A binder for this site on Prp, the ribosomal processing cysteine protease of Spiroplasma, has to reconcile two kinds of chemistry. Nonpolar side chains from a helix and neighbouring strands offer surface to bury, but among them lie aspartates and exposed backbone groups, which give up their water at a cost unless they find new partners.

The target sequence: MIKINFIKTENKIKKVEITGHALQAESGKDLVCAAVTAISTGTLNAIDQIKEHSCNFTIDDGLIVIEVLNDDDILQIILQTMYYQLLTIYQQYQTYIQLKEVEQ

The starting binder, a nanobody: QVQLVESGGGVVQPGRSLRLSCAASGFTGGGSIMGWYRQAPGKQRELVARIFGAVGVTNYADSVKGRFTISRDNSKNTMYLQMNSLKPEDTAVYYCAAGKLIAARIKYTHWGQGTQVTVSS

In silico complex, binder last:
């Protein structure tokens, strides 16, 4: 199961966490994994190109974290776009994805 | 076909520096995960450093943080490991690896044959 958390403060996205499932077998052939990979890595590149230095990225085995450092409306649109793209996949493949918004 | 070739290993005295290179052929684009692993005699292979090519995000083993720097020259399709302040415990065969990031999981698909680094007086 792919776990995706959008962490918000005052209705602004401050952090996105994507974790690989520890108990799932290798899933490189799974359409769901390909879709999540394309959306997440595409968003990392989009932030790097459009709003350079706005976020801190952590990429480790089983973990992708996007943490907002310098927020603005453009960055929020990028992160909201990421959320709705992932929501579209989640709604069709709920057994493979856990998608949550967490207000802090 | 992807091939990974390490170079730059050797014998050096403690406190000295060495730079490893990993030349990749047949590899396209900057979305790849690449990294350096090492295996000392009688030990399991361990991560040294990793780079995600698209945005240049790096990870380091705690034992090498502040001493080693991973980098990539996309024009030469080559990854480097700058190793400063070398210690005897850095003695190992160093392997480069290349792979993919798949839904937060890293899957290495190619490995080099290794280059020996020996740190001794």
């Amino acid at each position: 199961m792919i776990k995706i958390n959008f962490i918000k403060t005052e209705n602004k996205i401050k952090k996105v966490e994507i974790t690989g499932h520890a108990l799932q077998a290798e899933s490189g052939k799974d359409l769901v994994c390909a879709a999540v990979t394309a959306i997440s890595t595409g968003t990392l590149n989009a932030i790097d190109q459009i709003k350079e230095h706005s976020c801190n990225f952590t990429i480790d085995d089983g973990l992708i974290v996007i943490e907002v450092l310098n927020d603005d409306d453009i960055l929020q649109i990028i992160l909201q776009t990421m959320y709705y793209q992932l929501l579209t996949i989640y709604q069709q493949y709920q057994t493979y994805i856990q998608l949550k918004e967490v207000e802090q | 076909q992807v091939q990974l070739v390490e170079s730059g290993g050797g014998v050096v005295q403690p406190g000295r520096s060495l730079r490893l290179s990993c030349a990749a052929s047949g590899f396209t684009g900057g979305g790849s995960i690449m990294g350096w692993y090492r295996q000392a005699p009688g030990k399991q292979r361990e991560l040294v450093a990793r780079i995600f090519g698209a945005v240049g995000v790096t990870n380091y083993a705690d034992s090498v943080k502040g001493r080693f720097t991973i980098s990539r020259d996309n024009s030469k399709n080559t990854m480097y490991l700058q190793m400063n302040s070398l210690k005897p415990e850095d003695t190992a065969v160093y392997y480069c690896a290349a792979g993919k990031l798949i839904a937060a999981r890293i899957k290495y698909t190619h490995w080099g044959q290794g280059t020996q680094v020996t740190v001794s007086s």

Residues are numbered sequentially along each chain, not by an antibody scheme. Every structure and effect on binding described here was computed, so each is at best a plausible estimate and none is a measurement. Each variant was compared with the parent sequence, the best design up to that point.

In the starting model, the binder's CDR2 laid F52, V55 and V57 against target residues including T41, L44, F57 and I59, while binder R50 formed a salt bridge with target D60. In CDR3, binder L101 met target I59 and I64, and residues 103 to 106 combined packing with backbone hydrogen bonds.

Trial 1 made the CDR3 edit L101F, and the predicted effect was strongly negative. The leucine had rested against target I59 and I64, whereas the variant could not be placed on the target with confidence. A rigid aromatic ring may have been hard to accommodate in this version of the loop, but there were no reliable new contacts to confirm that.

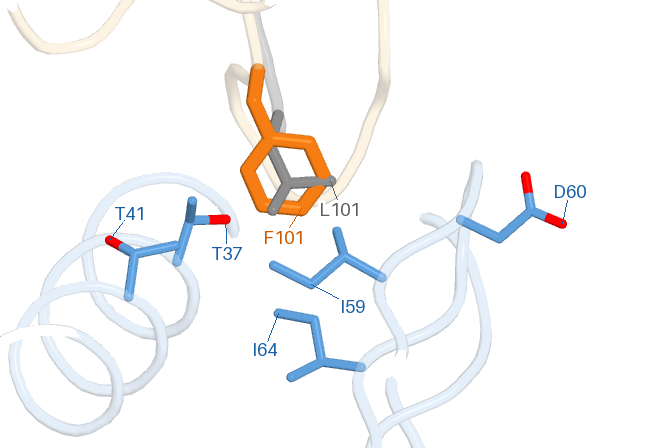
Binder edit L101F near target T37, T41, I59 and I64, with the old side chain gray, the new one orange and target residues blue. The close-ups each come from a single predicted structure, whose polar contacts are dashed; the discussion ignores those that don't recur across predictions.

Trial 2 combined A103K/A104V in CDR3, with a large negative predicted effect. Binder A103 had touched target I2, and A104 had fitted among target I18, T19 and G62 to I64, hydrogen bonding backbone to backbone with G62 and L63. No dependable binding mode remained, and the long, charged lysine could not be judged apart from the branched valine.

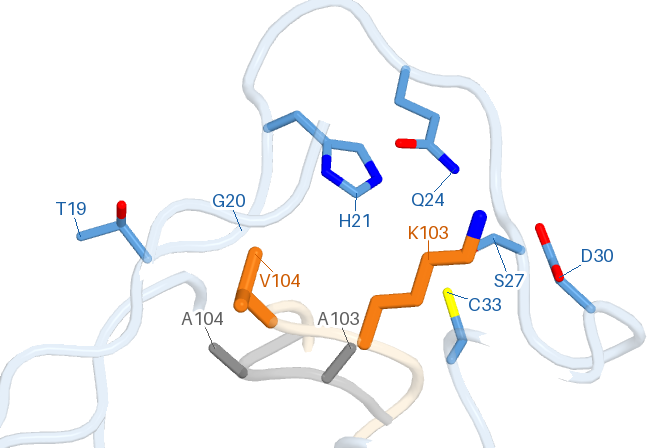
A103K/A104V laid onto the parent's pose, near target T19, G20, D30 and C33.

For V55Q, the CDR2 edit of trial 3, the predicted effect was negative. Valine had lain against target L44, D48 and F57, a largely nonpolar patch. A polar amide probably suited that surface less well, although the variant's position was too uncertain to show how.

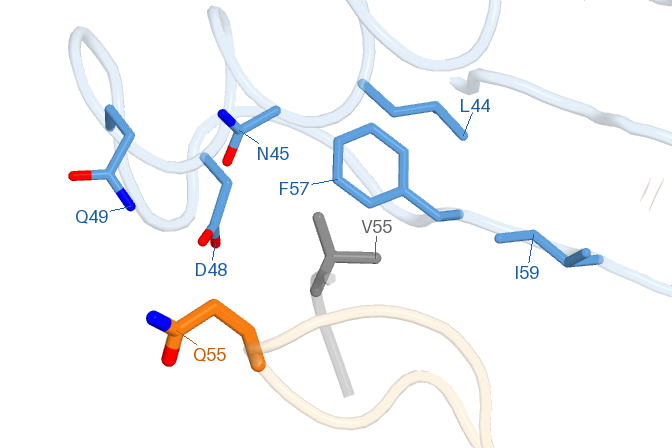
V55Q superimposed on the parent's pose, beside target L44, D48 and F57.

Trial 4 introduced A104L, and the predicted effect was positive. Leucine kept alanine's contacts with target I18 and I64 and reached I2, while giving up T19 and L63. Its backbone still bonded to target G62 and now also to T37. A larger aliphatic group among three isoleucines plausibly buried more nonpolar surface.

The rest of CDR3 adjusted as well. Binder L101 left target I59 and I64 for T37, binder A103 lost target I2, binder I106 gained target D60, and binder R105 formed a salt bridge with target D30. This variant became the parent sequence.

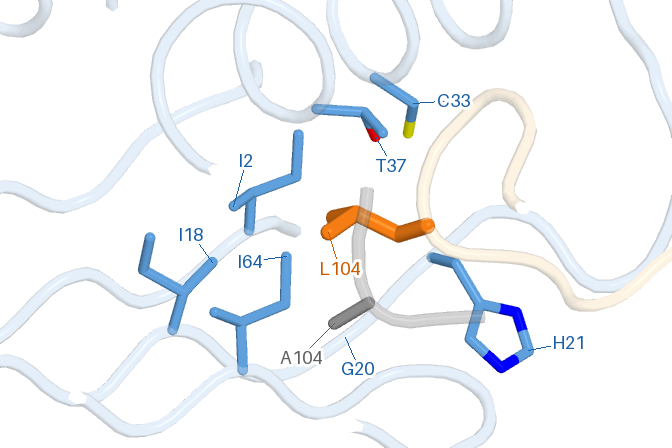
A104L among target I2, I18, T37 and I64.

In trial 5, A54G/A103F had a negative predicted effect. In CDR2, alanine 54 had only grazed target N45 and D48, and glycine grazed just D48. At binder position 103, the ring traded alanine's contact with target C33 for D30 and A34, and binder R105 lost its salt bridge to D30. Either crowding by the ring or added flexibility from glycine could have contributed.

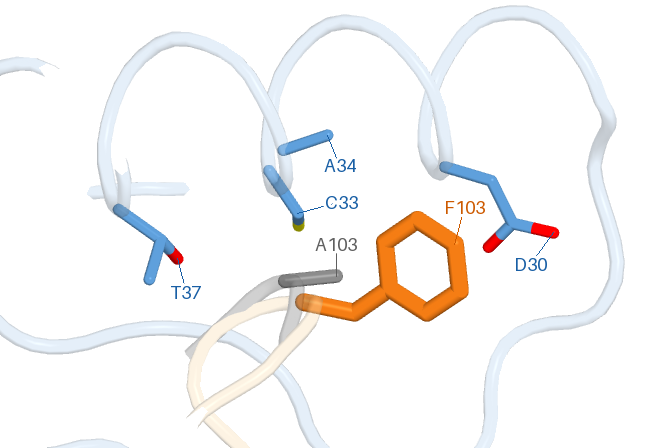
A103F beside target D30, C33 and A34.

A103D, in trial 6, was neutral in its predicted effect. Aspartate preserved the contact with target C33 and added a hydrogen bond to the backbone of A34. It also brought a negative charge close to target D30, whose salt bridge with binder R105 disappeared. Gain and cost may have cancelled, and the parent sequence stayed as it was.

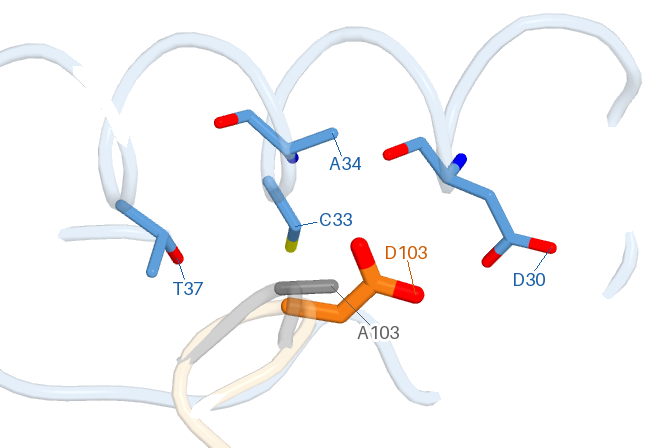
A103D with target D30, C33, A34 and T37.

Trial 7 tested A54N, which left predicted binding essentially unchanged. Like alanine, asparagine only brushed target D48, so its amide apparently found no useful partner at the edge of the interface. The edit was not kept.

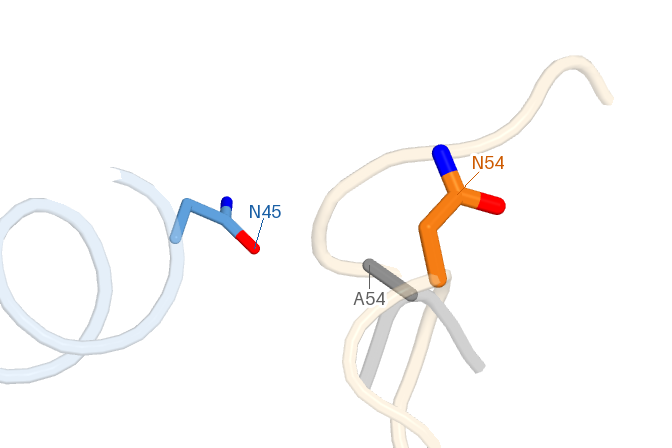
A54N next to target N45.

The CDR2 edit in trial 8 was V57Y, and its predicted effect was negative. Binder V57 had covered F57, T58 and I59 on a target strand. Tyrosine retained two of these and hydrogen bonded to the backbone of target F57, but the T58 contact was lost, as was the bridge from binder R105 to target D30. The new bond evidently did not repay the altered fit.

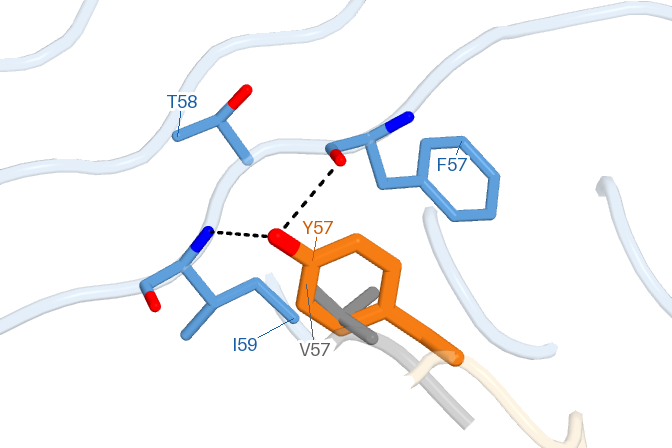
Binder V57Y against target F57, T58 and I59.

Trial 9 paired A103F/R105D, and the predicted effect was sharply negative. In the parent sequence, A103 touched target C33, while R105 lay against target H21 and paired with D30. The variant had no trustworthy placement. Reversing a charge beside an aspartate could have caused repulsion, but R105D was never tested alone.

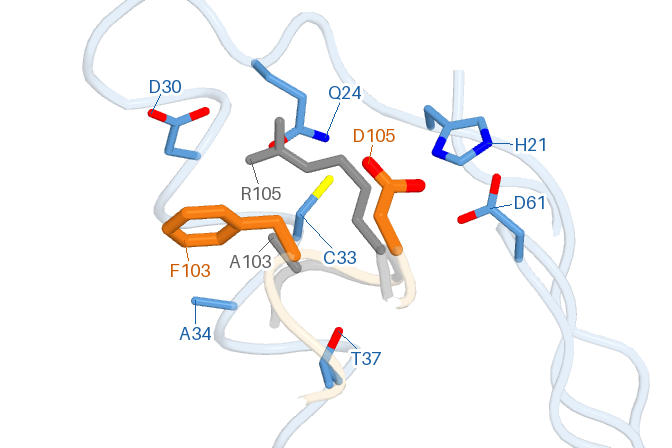
A103F/R105D near target H21, D30, C33 and D61.

With V57L in trial 10, the predicted effect was strongly negative. No reliable complex replaced the one in which valine had contacted target F57, T58 and I59. Taken with the tyrosine result, this suggested that the position suited a short, beta-branched side chain, and that being hydrophobic was not enough.

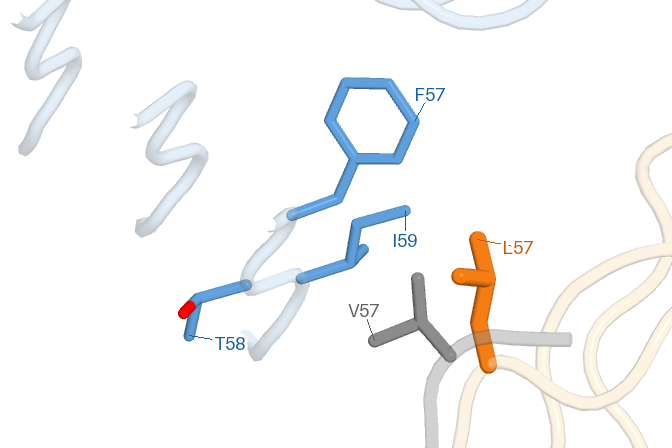
V57L laid onto the parent's pose, alongside target F57, T58 and I59.

Trial 11, A103L, gave a negative predicted effect. Leucine extended beyond target C33 to D30 and A34, and binder R105 again lost its salt bridge. Aspartate had broken that bridge without a net penalty, so the difference may have been that leucine crowded a charged group and offered no hydrogen bond in return.

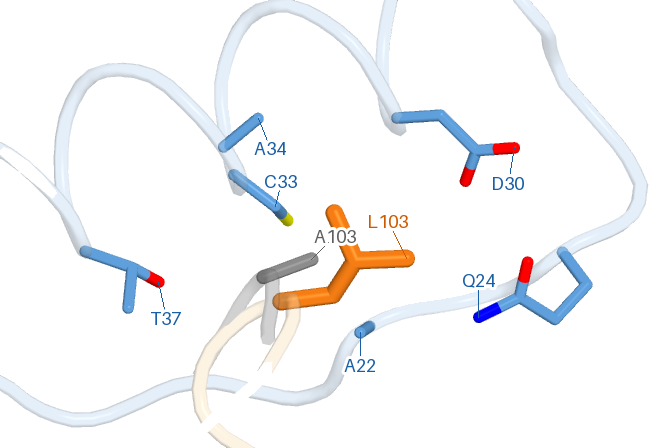
A103L close to target D30, C33 and A34.

In trial 12, the predicted effect of L104Y was negative by a wide margin. Leucine had nestled among target I2, I18 and I64, but the tyrosine variant could not be positioned reliably. Its ring may have been too long, or its hydroxyl too costly to bury.

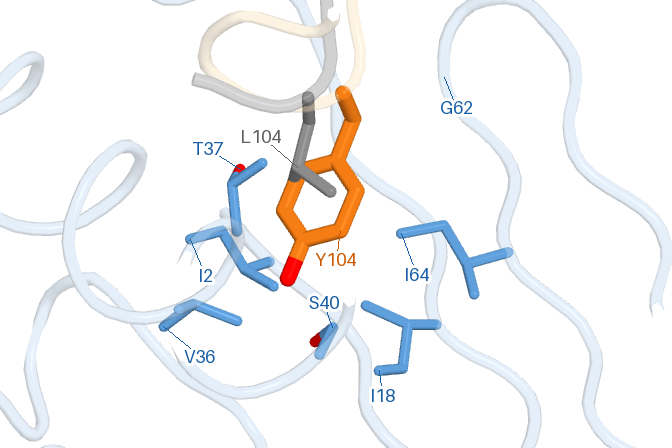
L104Y with target I2, I18, V36 and I64.

Trial 13 made L104W, with a strongly negative predicted effect. Leucine's fit against the three target isoleucines again gave way to an uncertain complex. A pocket of limited size would account for both tryptophan and tyrosine.

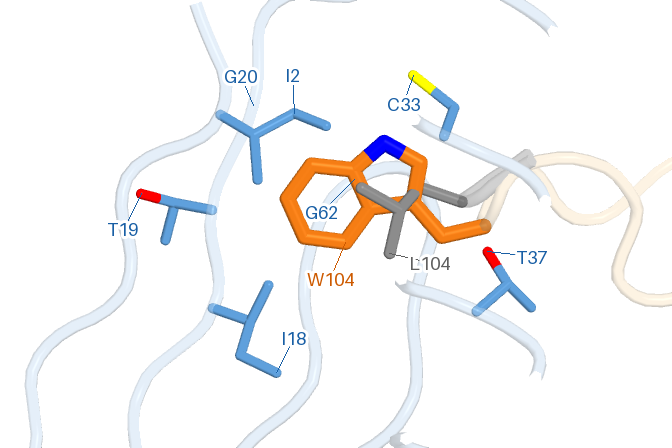
L104W amid target I2, I18, C33 and T37.

R50G was the CDR2 edit of trial 14, and its predicted effect was large and negative. Glycine removed the side chain that had paired with target D60, and no convincing binding mode emerged. The lost salt bridge was a likely cause, though glycine could also have loosened the binder's own structure.

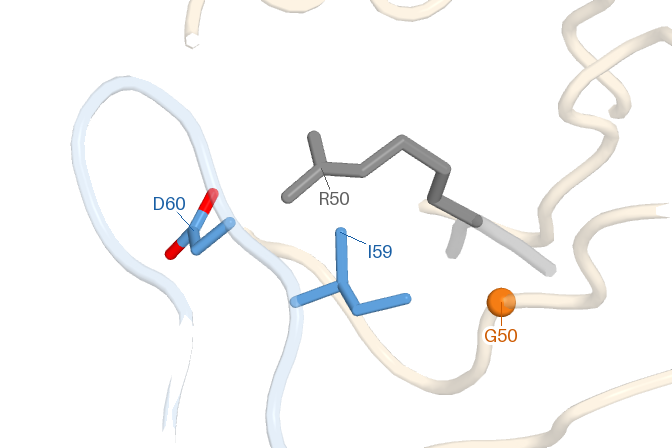
R50G opposite target I59 and D60.

Trial 15 tested A103F alone, and the predicted effect was negative. The ring kept alanine's contact with target C33 and added D30 and A34, while the bridge between binder R105 and target D30 vanished. This repeated the leucine pattern and showed that the phenylalanine of trials 5 and 9 was unfavorable even without a second edit.

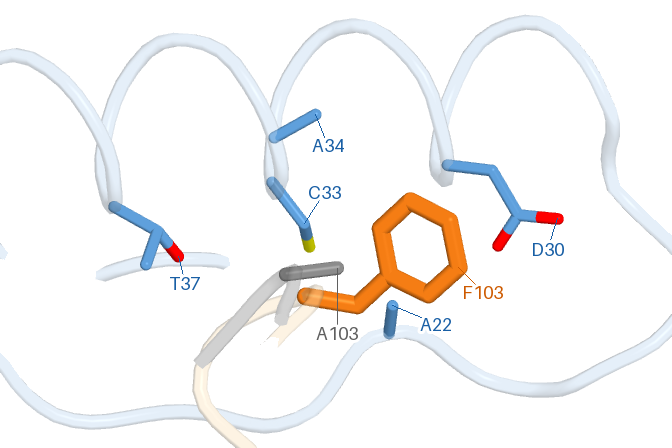
A103F near target A22, D30, C33 and A34.

Trial 16 applied L101F to the parent sequence carrying A104L, and the predicted effect was positive. Binder L101 had been touching only target T37. Phenylalanine spanned T37 and T41 on the target helix and I59 and I64 on the strands, and binder R105 gained a hydrogen bond to the backbone of target A22.

The same edit had been strongly negative in trial 1, and the two backgrounds differed only at position 104. By shifting L101 away from the target isoleucines, A104L may have opened room that a ring could fill. L101F joined the parent sequence.

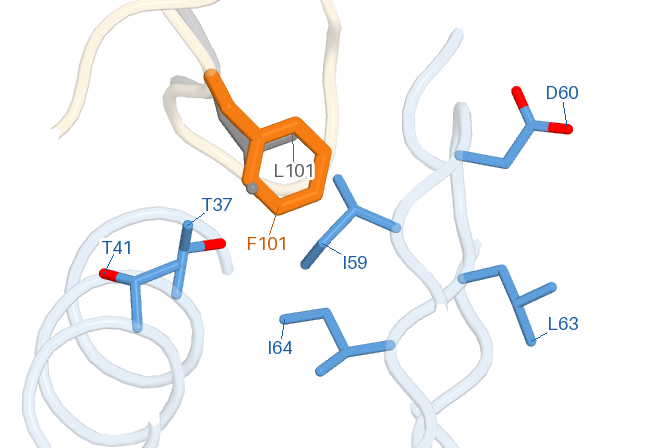
L101F among target T37, T41, I59 and I64.

For R50Y/L104F, in trial 17, the predicted effect was negative. Tyrosine replaced the salt bridge to target D60 with hydrogen bonds to D60 and the backbone of I59. Phenylalanine kept leucine's contacts and spread onto others, including target T19, G20, C33 and V36. More contact therefore did not mean a better design. The cost could have come from the lost charge pair, an overfilled pocket or both.

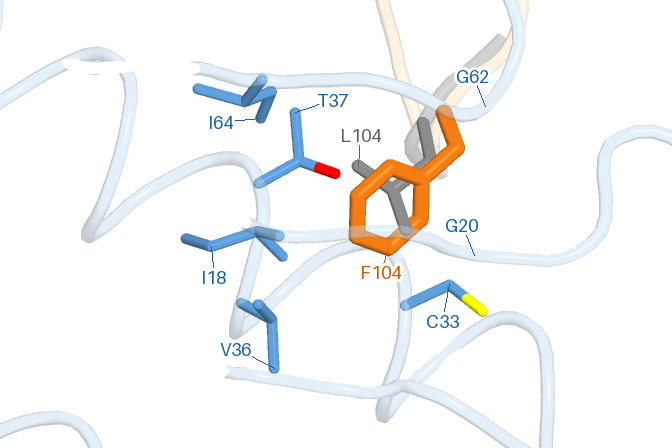
L104F surrounded by target I18, C33, V36 and I64.

Trial 18 combined A54F/A103D, with a positive predicted effect. Binder A54 had lacked a steady partner, whereas phenylalanine lay against target T41, L44 and I59. Aspartate 103 kept target C33, gave up A34, and hydrogen bonded to S27 and the backbone of G28 in a target loop. Binder R105 gained contact with target H21, while binder F52, V55 and V57 lost target T41, D48 and T58, respectively.

New nonpolar burial and new polar bonds were both plausible benefits. A103D had been neutral alone, but in a different parent and with different contacts, so neither edit could take sole credit. Both were carried forward.

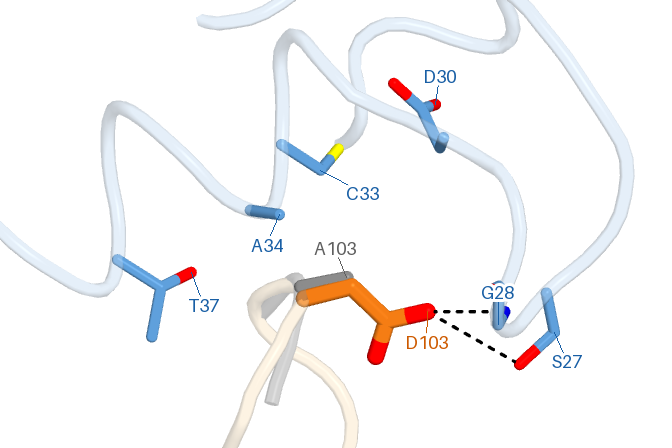
A103D beside target S27, G28, D30 and C33.

In trial 19, D103F/R105M had a negative predicted effect. Phenylalanine exchanged the hydrogen bonds to target S27 and G28 for packing against D30, C33 and A34. Methionine touched target A22, where arginine had met H21 and S27. Two nonpolar side chains probably matched this polar region poorly, though their shares could not be separated.

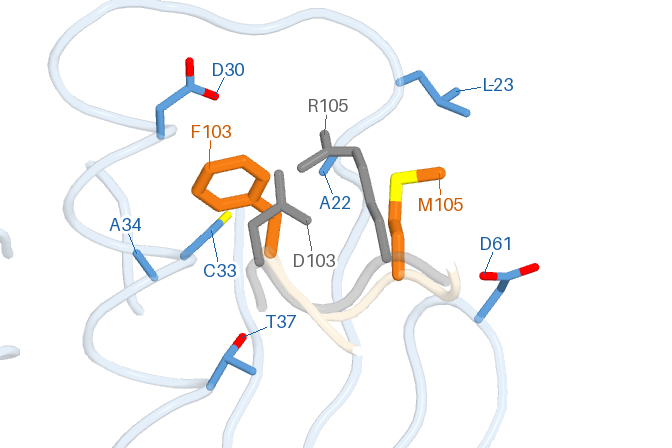
D103F/R105M near target A22, D30, C33 and A34.

The best design overall was that of trial 18, which carried A54F/L101F/A103D/A104L and ranked far above the start in predicted binding.

Its sequence: QVQLVESGGGVVQPGRSLRLSCAASGFTGGGSIMGWYRQAPGKQRELVARIFGFVGVTNYADSVKGRFTISRDNSKNTMYLQMNSLKPEDTAVYYCAAGKFIDLRIKYTHWGQGTQVTVSS

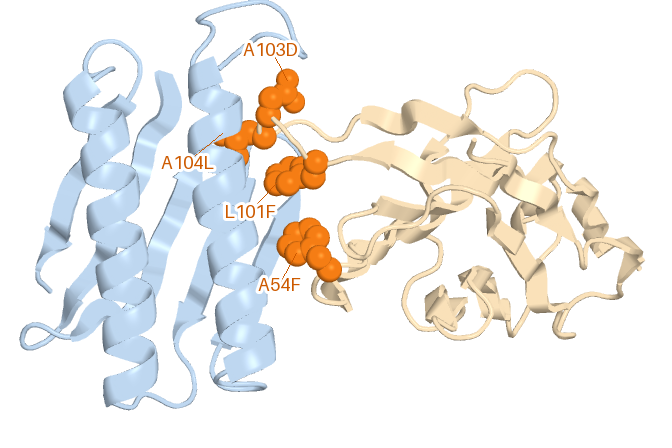
The whole final complex, with the target pale blue, the binder pale orange and side chains that differ from the start as orange spheres.

The predictions favored a closely fitted nonpolar core. In CDR3, this meant leucine at 104 among target I2, I18 and I64 and, with that leucine present, phenylalanine at 101 between helix and strands. In CDR2, it meant compact valines at 55 and 57 against target F57, with binder F52 and F54 over target I59. Polar contacts surrounded this core: binder R50 paired with target D60, binder D103 bonded to target S27 and G28, and binder R105 lay along target H21 and S27. The backbones of binder L104 and I106 bonded to target G62 and D61, respectively. Binder F54 and D103 were favored as a pair.

The predictions argued against bulky nonpolar residues at binder position 103, tyrosine or tryptophan at 104, larger side chains at 57 and glutamine at 55. Every variant lacking R50 or R105 also fell behind, although R105 was only ever changed alongside position 103. Added bulk was favored only where the modelled surface appeared to offer both room and nonpolar partners.